# A nanobody against a bacterial SCP domain

A tryptophan projects from a helix at the heart of this site, with glutamates further along that helix and a tyrosine and a lysine on a neighbouring one. The target is an SCP domain-containing protein from an uncultured bacterium, and the binder is a 124-residue nanobody. All structures and binding effects described here were computed rather than measured.

Target sequence: MKLKSFLFLFAISLLFFSRTSASYDISVIQQNWLGWTNEVRENAWVKNLIVNENLNSTALSWSEYSKTKWHIDHKRPWQKAYYDFKKITNWFSSKWVSFKKVKANTFSESIGWNNYRCTKEDCTQDISKAVYKTFEMYMREKGKKYKPHYNSIMNPLFSQIWVGITLDESKRKYYITVHYWTEVMKK

Starting nanobody: QVQLVESGGGLVQAGDSLRVSCAGSGFFFLAIFKGWFRQAPGKEREFVASIRLTGRINYADSVRGRFTISRDNAESMMYLQMNSLKPEDTAVYYCAAGLKPSRDDTSPENYEYWGQGTQVTVSS

Here is the predicted structure of the unmutated complex.
Amino acid sequence: MKLKSFLFLFAISLLFFSRTSASYDISVIQQNWLGWTNEVRENAWVKNLIVNENLNSTALSWSEYSKTKWHIDHKRPWQKAYYDFKKITNWFSSKWVSFKKVKANTFSESIGWNNYRCTKEDCTQDISKAVYKTFEMYMREKGKKYKPHYNSIMNPLFSQIWVGITLDESKRKYYITVHYWTEVMKK
Amino acid sequence: QVQLVESGGGLVQAGDSLRVSCAGSGFFFLAIFKGWFRQAPGKEREFVASIRLTGRINYADSVRGRFTISRDNAESMMYLQMNSLKPEDTAVYYCAAGLKPSRDDTSPENYEYWGQGTQVTVSS
């Protein structure tokens, strides 16, 4: 009885939706970003960044929020001004993250989105390919006057990184939030 | 996953040139480093050349000045141009890709993905 009911629901889902959901592994994509970041830093004699797993939630929470709005913004919902760092650091404290010392260069946030295509049932490689285009776009800022994403990747004062990635599978979009920090302490 | 397929091997005479190619799928063009290794009968697999994500290139001393590694990221290809071939260059040539950061791109253990190899034979 249970097996027949499960198969019936599965068959109905296939009939009403012309596509099955692709599978993916977000941790592989996060590892790719970290690897690319540390490769370009190491090539320039800048220290490697370290992931703090206890703090991964801040970047993920924001990428998930960006998905709900179908929009990227540095502005938190309770802020009236763009780049209110006091309110941003208070938001981090609500996520159990605190800074050893808060200064203008204590952290950085890079946000983005892009479309991706799935050419296979396991879409991890296709999503990583699309995410690499965002990384490459940030690195191409090197030759520009305004280069905030490049500066975040290459900042020698940063020691820790968090990568939050959220997918909108129906639209084939990813949303990414990358946090770069000098030093954090768990509350 | 990554799949790597080598081609362009063959039989040549000492002093000849030969170009081998590596077609990669998936993560290949995103790899932190890509490399060529070779293995002669009865010997361990040895490093030949590498190219990193940043474009930095490294060669084994035995091939420096004779071999040239290059890539075409748009086509997901890597190449090894082999000039002034010697009988001691006879081996199966493997392409490989490393997706994890490491300063050591000469050790086979740092490469997660490997092709099946292409035979290069240099007659005297």
């Amino acid at each position: 009885m249970k097996l027949k009911s499960f198969l019936f629901l599965f068959a109905i889902s296939l009939l009403f939706f012309s596509r099955t959901s692709a599978s993916y592994d977000i941790s592989v994509i996060q590892q790719n970003w970290l690897g690319w970041t540390n490769e370009v830093r190491e090539n320039a004699w800048v220290k490697n960044l370290i992931v703090n797993e206890n703090l991964n939630s801040t970047a993920l929470s924001w990428s998930e929020y960006s998905k709900t709005k179908w929009h990227i913004d540095h502005k938190r919902p309770w802020q009236k001004a763009y780049y209110d760092f006091k309110k941003i650091t208070n938001w981090f404290s609500s996520k159990w993250v605190s800074f050893k010392k808060v200064k203008a260069n204590t952290f950085s946030e890079s946000i983005g989105w892009n479309n991706y295509r799935c050419t296979k049932e396991d879409c991890t490689q296709d999503i990583s390919k699309a995410v690499y285009k965002t990384f490459e776009m940030y690195m191409r800022e090197k030759g520009k006057k305004y280069k905030p994403h490049y500066n975040s990747i290459m900042n020698p004062l940063f020691s820790q990184i968090w990568v939050g990635i959220t997918l909108d599978e129906s639209k084939r979009k990813y949303y990414i939030t990358v946090h770069y920090w000098t030093e954090v302490m768990k509350k | 996953q990554v799949q790597l397929v080598e081609s362009g091997g063959g039989l040549v005479q000492a002093g000849d040139s030969l170009r081998v190619s590596c077609a990669g799928s998936g993560f290949f063009f995103l790899a932190i480093f890509k490399g060529w290794f070779r293995q002669a009968p009865g010997k361990e697999r040895e490093f030949v050349a590498s190219i990193r994500l940043t474009g930095r290139i490294n060669y084994a001393d035995s091939v420096r000045g004779r071999f040239t590694i290059s890539r075409d990221n748009a086509e997901s290809m890597m190449y090894l141009q082999m000039n002034s071939l010697k009988p001691e260059d006879t081996a199966v040539y493997y392409c490989a890709a490393g997706l994890k950061p490491s300063r050591d791109d000469t050790s086979p253990e740092n490469y997660e993905y490997w092709g099946q190899g292409t035979q290069v034979t240099v007659s005297s």

Numbering runs sequentially along each chain and follows no antibody scheme. Initially, the nanobody's CDR1 lay against target Trp36 and Tyr132, CDR2 faced target Glu39 and Asn43, and CDR3 reached target Glu42. Each candidate was made by mutating the best nanobody so far, the incumbent, and was compared with it.

## 1. Ile32Lys and Arg56Lys

Ile32 in CDR1 rested on target Gly35, Trp36 and Glu39, while Arg56 in CDR2 hydrogen-bonded to target Asn43. The double-lysine candidate was predicted to bind far more weakly than the incumbent and was dropped. It had no reliable pose. A charge may sit badly against the tryptophan, and lysine has less hydrogen-bonding range than arginine, but the two effects could not be separated.

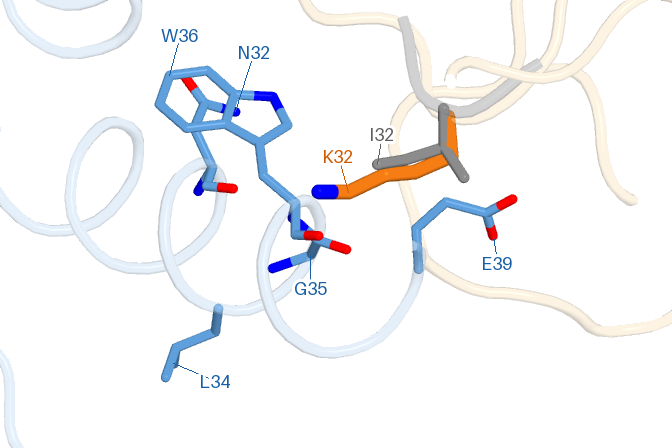
Ile32Lys, overlaid on the earlier pose near target Gly35, Trp36 and Glu39, with the old side chain gray, the new one orange and target residues blue. Only one of the repeated predictions is pictured each time, with dashes for its possible hydrogen bonds; the discussion ignores those that don't recur across predictions.

## 2. Leu53Tyr and Arg56Phe

In CDR2, Leu53 touched target Trp36, Glu39 and Tyr132, and Arg56 bonded to target Asn43. With both made aromatic, the target was expected to find the nanobody a much looser partner, so the incumbent stayed. The candidate's placement was uncertain. Phenylalanine cannot supply arginine's hydrogen bond, and tyrosine may have crowded the target's rings.

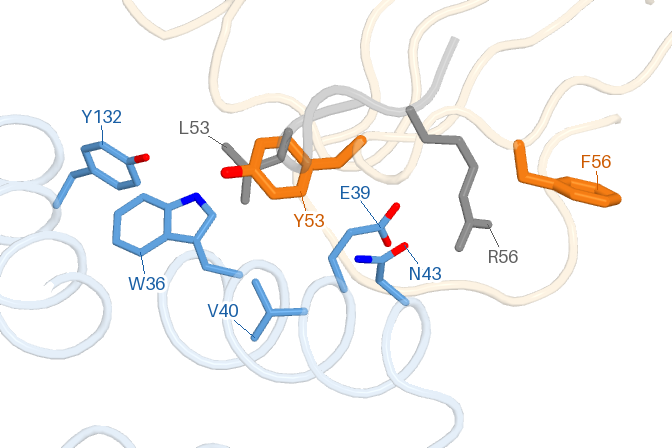
Leu53Tyr and Arg56Phe with target Trp36, Glu39, Asn43 and Tyr132.

## 3. Phe27Ile and Thr54Ser

Phe27 in CDR1 covered target Val28, Thr124, Gln125 and Ser128; Thr54 in CDR2 met target Glu39, Val40 and Asn43. The predicted outcome against the incumbent was a loss, and neither mutation was kept. No dependable pose emerged. Both replacements are smaller, so either may have left a gap.

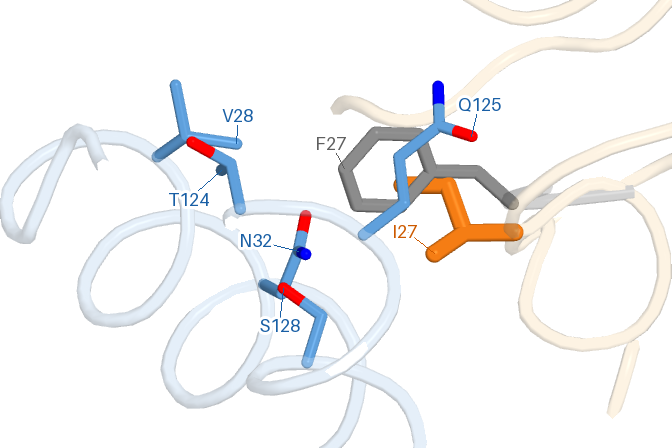
Phe27Ile with target Val28, Thr124, Gln125 and Ser128.

## 4. Phe29Glu and Ile32Met

In CDR1, Phe29 lay against target Lys129 and Tyr132, and Ile32 against target Gly35, Trp36 and Glu39. The modelled complex bound about as tightly as the incumbent, which remained in place.

Met32 preserved isoleucine's contacts, while Glu29 touched only the lysine. Thr54 lost its packing, but Pro101 reached target Asn38, and Arg103 added a backbone hydrogen bond to target Glu42 and contact with target Trp45. These shifts may have cancelled out.

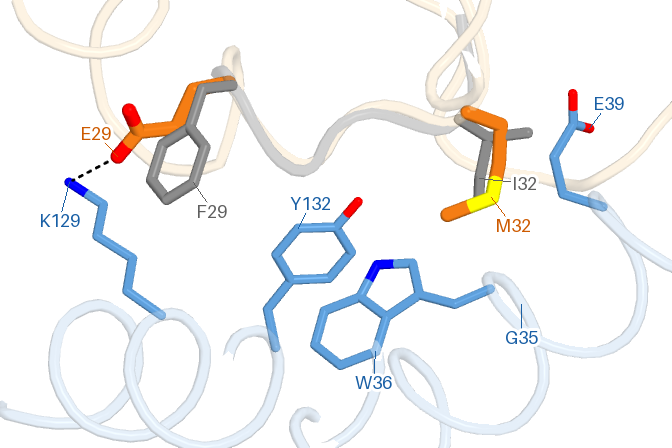
Ile32Met and Phe29Glu with target Gly35, Trp36, Glu39, Lys129 and Tyr132.

## 5. Leu30Lys

Leu30 in CDR1 nestled among target Trp36, Ser128 and Tyr132, its backbone hydrogen-bonded to the tryptophan. The lysine candidate was predicted to show much weaker binding and was discarded. It could not be placed with confidence, probably because a partly buried charge near target Lys129 is a poor substitute for a hydrophobic side chain.

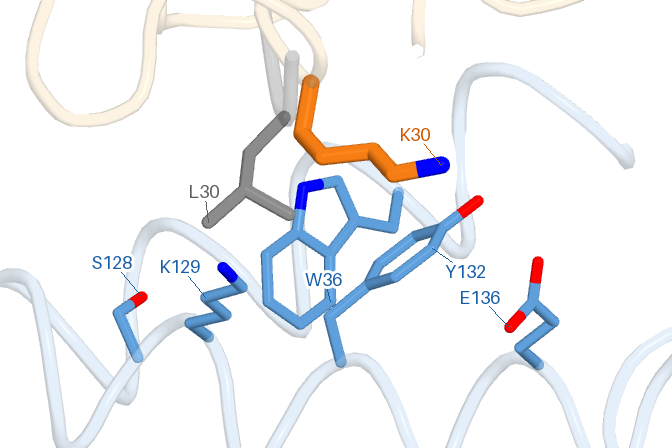
Leu30Lys with target Trp36, Ser128, Lys129 and Tyr132.

## 6. Arg103Gly

Arg103 in CDR3 leaned on target Glu42 and formed a salt bridge with it. With glycine there, the target was expected to find a looser partner, and arginine stayed. The pose was unresolved. Losing the charge pair is the likely cause, although glycine may also have made the loop more flexible.

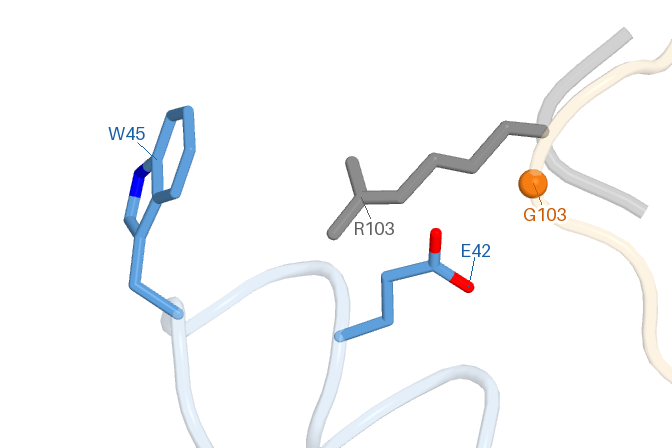
Arg103Gly with target Glu42 and Trp45.

## 7. Pro101Tyr

Pro101 in CDR3 touched only target Gly35. The computed binding outcome for tyrosine was a gain, and this candidate became the incumbent.

Tyr101 stretched across target Asn38, Glu39 and Glu42 and reached the loop residue Asn48, with which it formed a hydrogen bond. A broad ring with a polar tip apparently suited a polar surface that proline had left uncovered.

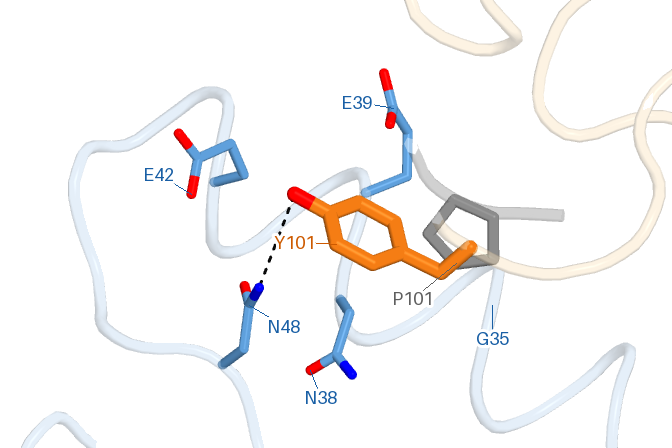
Pro101Tyr with target Gly35, Asn38, Glu39, Glu42 and Asn48.

## 8. Ile32Phe and Tyr101Phe

Ile32 sat on target Gly35, Trp36 and Glu39, while Tyr101 spanned the helix and bonded to target Asn48. The double-phenylalanine complex was predicted to bind less tightly than the incumbent and was set aside.

Phe101 lost target Glu42 and Asn48, settling toward Gly35, and Phe32 lost target Glu39. Phe27 also left target Val28 and Thr124, and Leu30 no longer packed against target Trp36. Extra bulk may have displaced CDR1, though the missing hydroxyl could also have contributed.

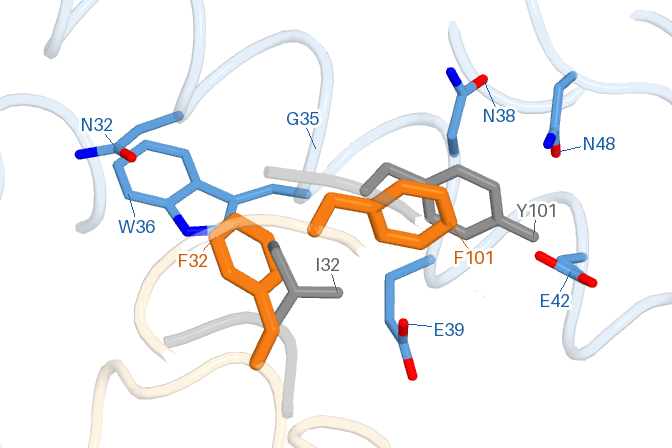
Tyr101Phe and Ile32Phe with target Gly35, Trp36, Asn38, Glu39, Glu42 and Asn48.

## 9. Phe27Thr and Leu53Lys

Phe27 bridged target Val28 and the helix bearing Thr124, Gln125 and Ser128. In this incumbent, Leu53 touched target Trp36 and Glu39. The candidate was expected to show weaker binding, and both mutations were dropped.

Thr27 reached only target Gln125. Lys53 lay against target Trp36 and Tyr132 without pairing with Glu39. Lost coverage and an unpartnered charge were both plausible costs.

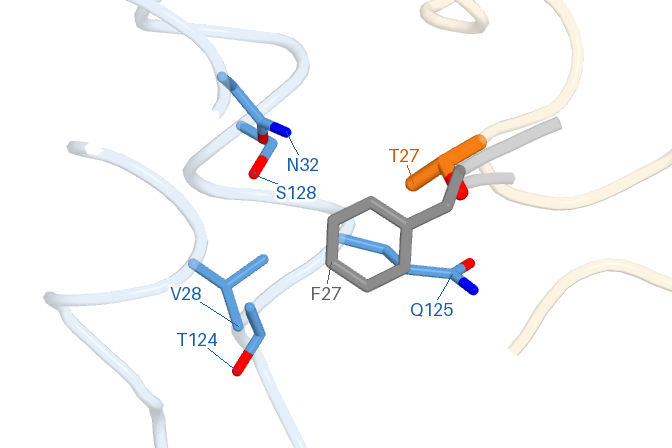
Phe27Thr with target Val28, Thr124, Gln125 and Ser128.

## 10. Phe27Tyr and Thr54Asn

Phe27 occupied the patch between target Val28 and Ser128, while Thr54 now hydrogen-bonded to target Glu39 and touched Asn43. With both mutations, the nanobody was modelled as a far looser partner, leaving the incumbent unchanged. No trustworthy pose was found. The added hydroxyl may have lacked room, or asparagine may have missed threonine's bonding geometry.

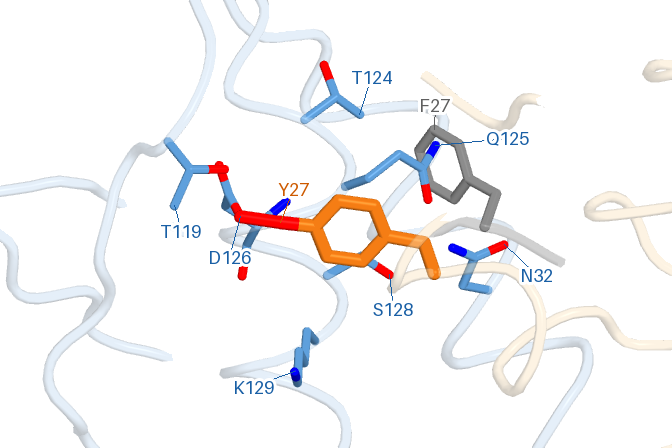
Phe27Tyr with target Thr124, Gln125, Ser128 and Lys129.

## 11. Arg52His

Arg52 in CDR2 lay against target Glu39 and formed a salt bridge with it. The predicted outcome for histidine was a large loss, so arginine was retained. The candidate had no settled position on the target. Histidine is shorter and mostly neutral, which probably made it a poor partner for the carboxylate.

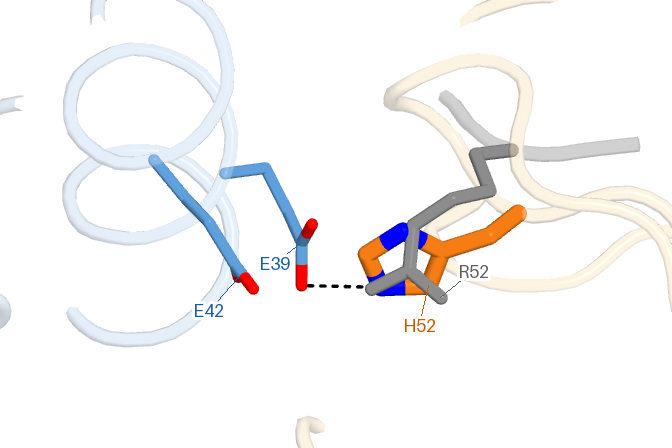
Arg52His with target Glu39 and Glu42.

## 12. Arg56Gln

Arg56 extended from CDR2 to hydrogen-bond with target Asn43. The glutamine complex was computed to bind less tightly than the incumbent and was not pursued. Gln56 only grazed the asparagine. An amide can form such a bond, so insufficient reach seemed the likely problem.

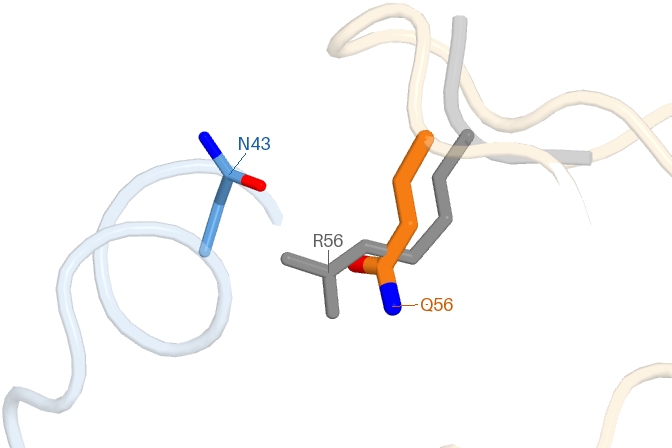
Arg56Gln with target Asn43.

## 13. Arg56His

Histidine next replaced the same arginine, the hydrogen-bond partner of target Asn43. This candidate was predicted to show weaker binding, and the incumbent stood. His56 made no lasting contact with the target, again suggesting that a short polar side chain could not span the gap.

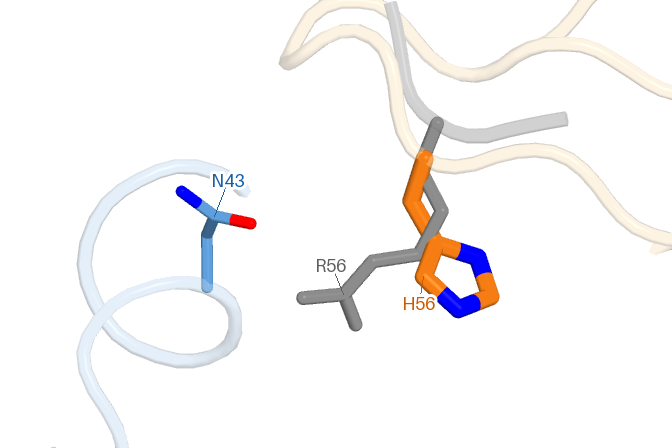
Arg56His with target Asn43.

## 14. Phe29Asp and Leu30Ile

Phe29 by now touched only target Tyr132. Leu30 contacted target Trp36, Ser128, Lys129 and Tyr132, with its backbone bonded to the tryptophan. The target was expected to find the double mutant a tighter partner, and it became the incumbent, carrying Tyr101 forward.

Ile30 kept all of leucine's contacts, while Asp29 had no persistent partner, so the contacts did not explain the gain. Attraction toward target Lys129 or a better-shaped loop might have helped, but neither mutation was tested alone.

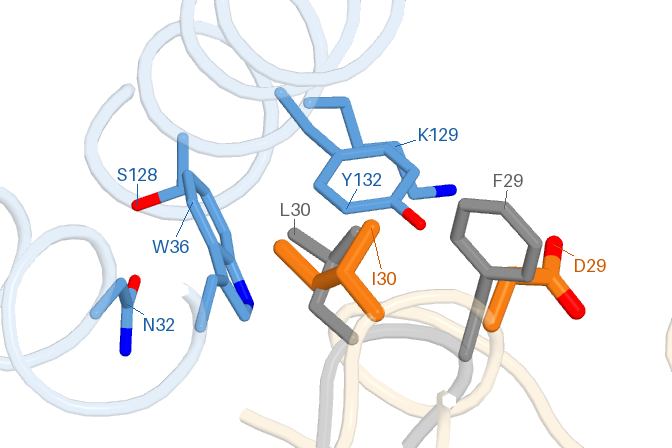
Leu30Ile and Phe29Asp with target Trp36, Ser128, Lys129 and Tyr132.

## 15. Leu53Gln and Tyr101Phe

Leu53 sat against target Trp36 and Tyr132, and Tyr101 hydrogen-bonded to target Asn48. The computed outcome against the incumbent was a loss, and both mutations were left behind.

Phe101 preserved the ring's packing but lost the hydrogen bond. Gln53 kept target Trp36 and exchanged Tyr132 for Glu39. A new salt bridge between Asp29 and target Lys129 evidently did not compensate for the missing hydroxyl, the more polar residue 53, or both.

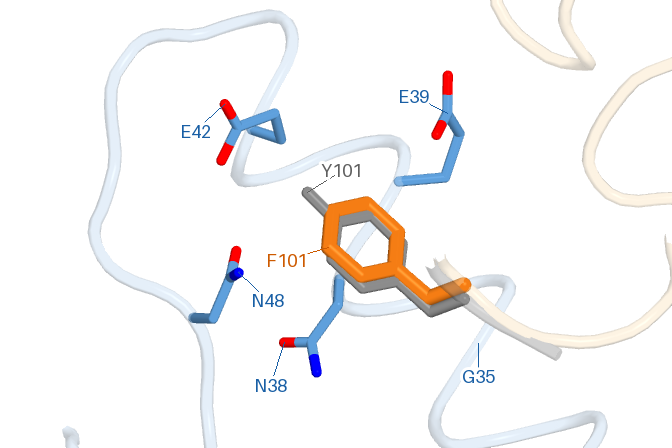
Tyr101Phe with target Asn38, Glu39, Glu42 and Asn48.

## 16. Ser107Gly

Ser107 in CDR3 had no regular contact with the target. The glycine complex was predicted to bind about as tightly as the incumbent, which kept its serine. Gly107 also stayed clear of the target. Arg103 lost its packing against target Glu42, with little apparent cost.

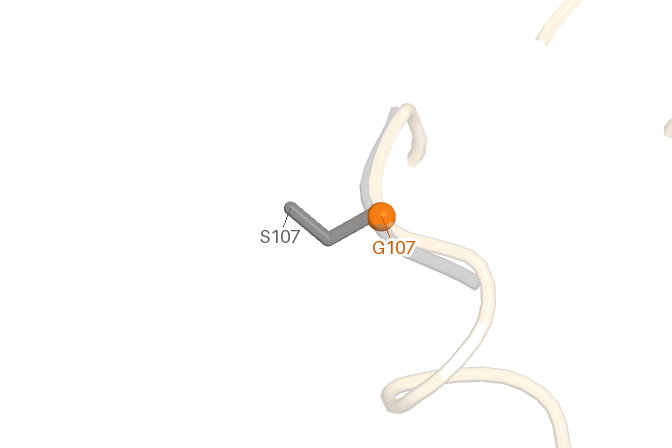
Ser107Gly, with no target residue near enough to be drawn.

## 17. Arg52Asn and Lys100Ala

Arg52 formed the salt bridge to target Glu39, whereas Lys100 in CDR3 merely brushed target Gln31. The candidate was expected to show much weaker binding and was dropped. Its pose was indeterminate. Losing the salt bridge was the likelier cause, though a role for Lys100 could not be excluded.

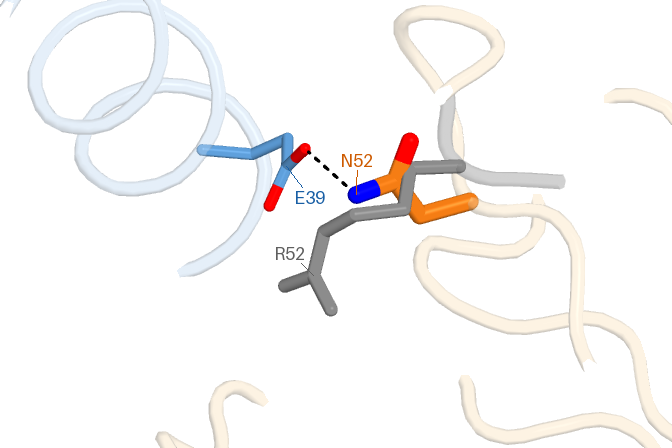
Arg52Asn with target Glu39.

## 18. Arg52His

Histidine again replaced the arginine paired with target Glu39, this time alongside Asp29 and Ile30. The target was predicted to find it a looser partner, and the incumbent was retained.

His52 touched and hydrogen-bonded to the glutamate, and Arg56 took over the salt bridge. Tyr101 gained a hydrogen bond to target Glu42, while Arg103 lost its packing there. This rearrangement may explain why the loss was milder than in candidate 11, yet it apparently fell short of the original charge pair.

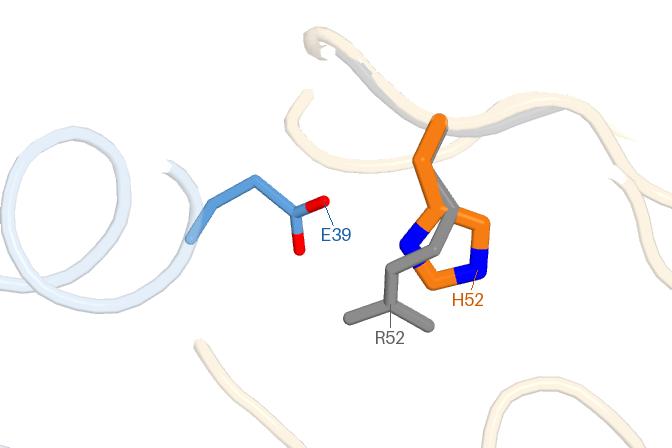
Arg52His with target Glu39.

## The final design

The best design was candidate 14, combining Phe29Asp, Leu30Ile and Pro101Tyr. It was predicted to bind far better than the starting nanobody, although its modelled interface was only moderately certain.

Final nanobody: QVQLVESGGGLVQAGDSLRVSCAGSGFFDIAIFKGWFRQAPGKEREFVASIRLTGRINYADSVRGRFTISRDNAESMMYLQMNSLKPEDTAVYYCAAGLKYSRDDTSPENYEYWGQGTQVTVSS

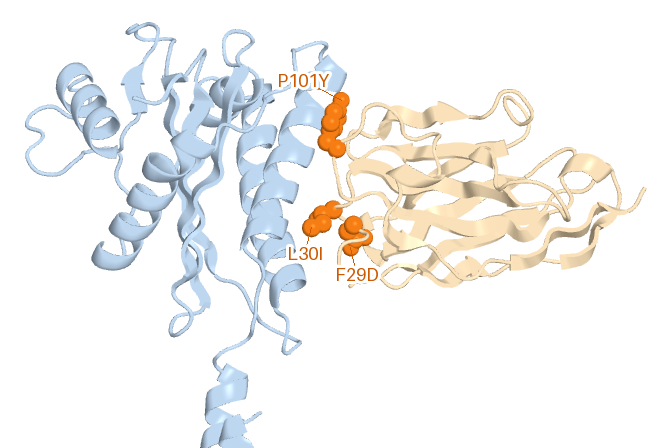
The final complex, with the target pale blue, the nanobody pale orange and the side chains that differ from the start as orange spheres.

## What the target wants

Around target Trp36 and Tyr132, the predictions favored aliphatic side chains at binder positions 30, 32 and 53, with the backbone of residue 30 bonded to the tryptophan. They also favored Phe27 over the patch containing target Val28 and Gln125, although its replacements were only tested alongside other mutations. Positions 29 and 107 appeared more permissive.

Along the target's polar helix face, the predictions favored long, charged side chains: Arg52 for Glu39, Arg103 for Glu42 and Arg56 for Asn43. The compact Thr54 added a hydrogen bond to target Glu39. Tyr101, covering the helix and bonding to target Asn48, supplied the only gain traceable to a single mutation.

The predictions argued against lysine at position 30 and against shortening any of those arginines. Less certainly, since the evidence came from paired mutations, they discouraged charged or aromatic residues at 32 and 53, and removing the hydroxyl from Tyr101.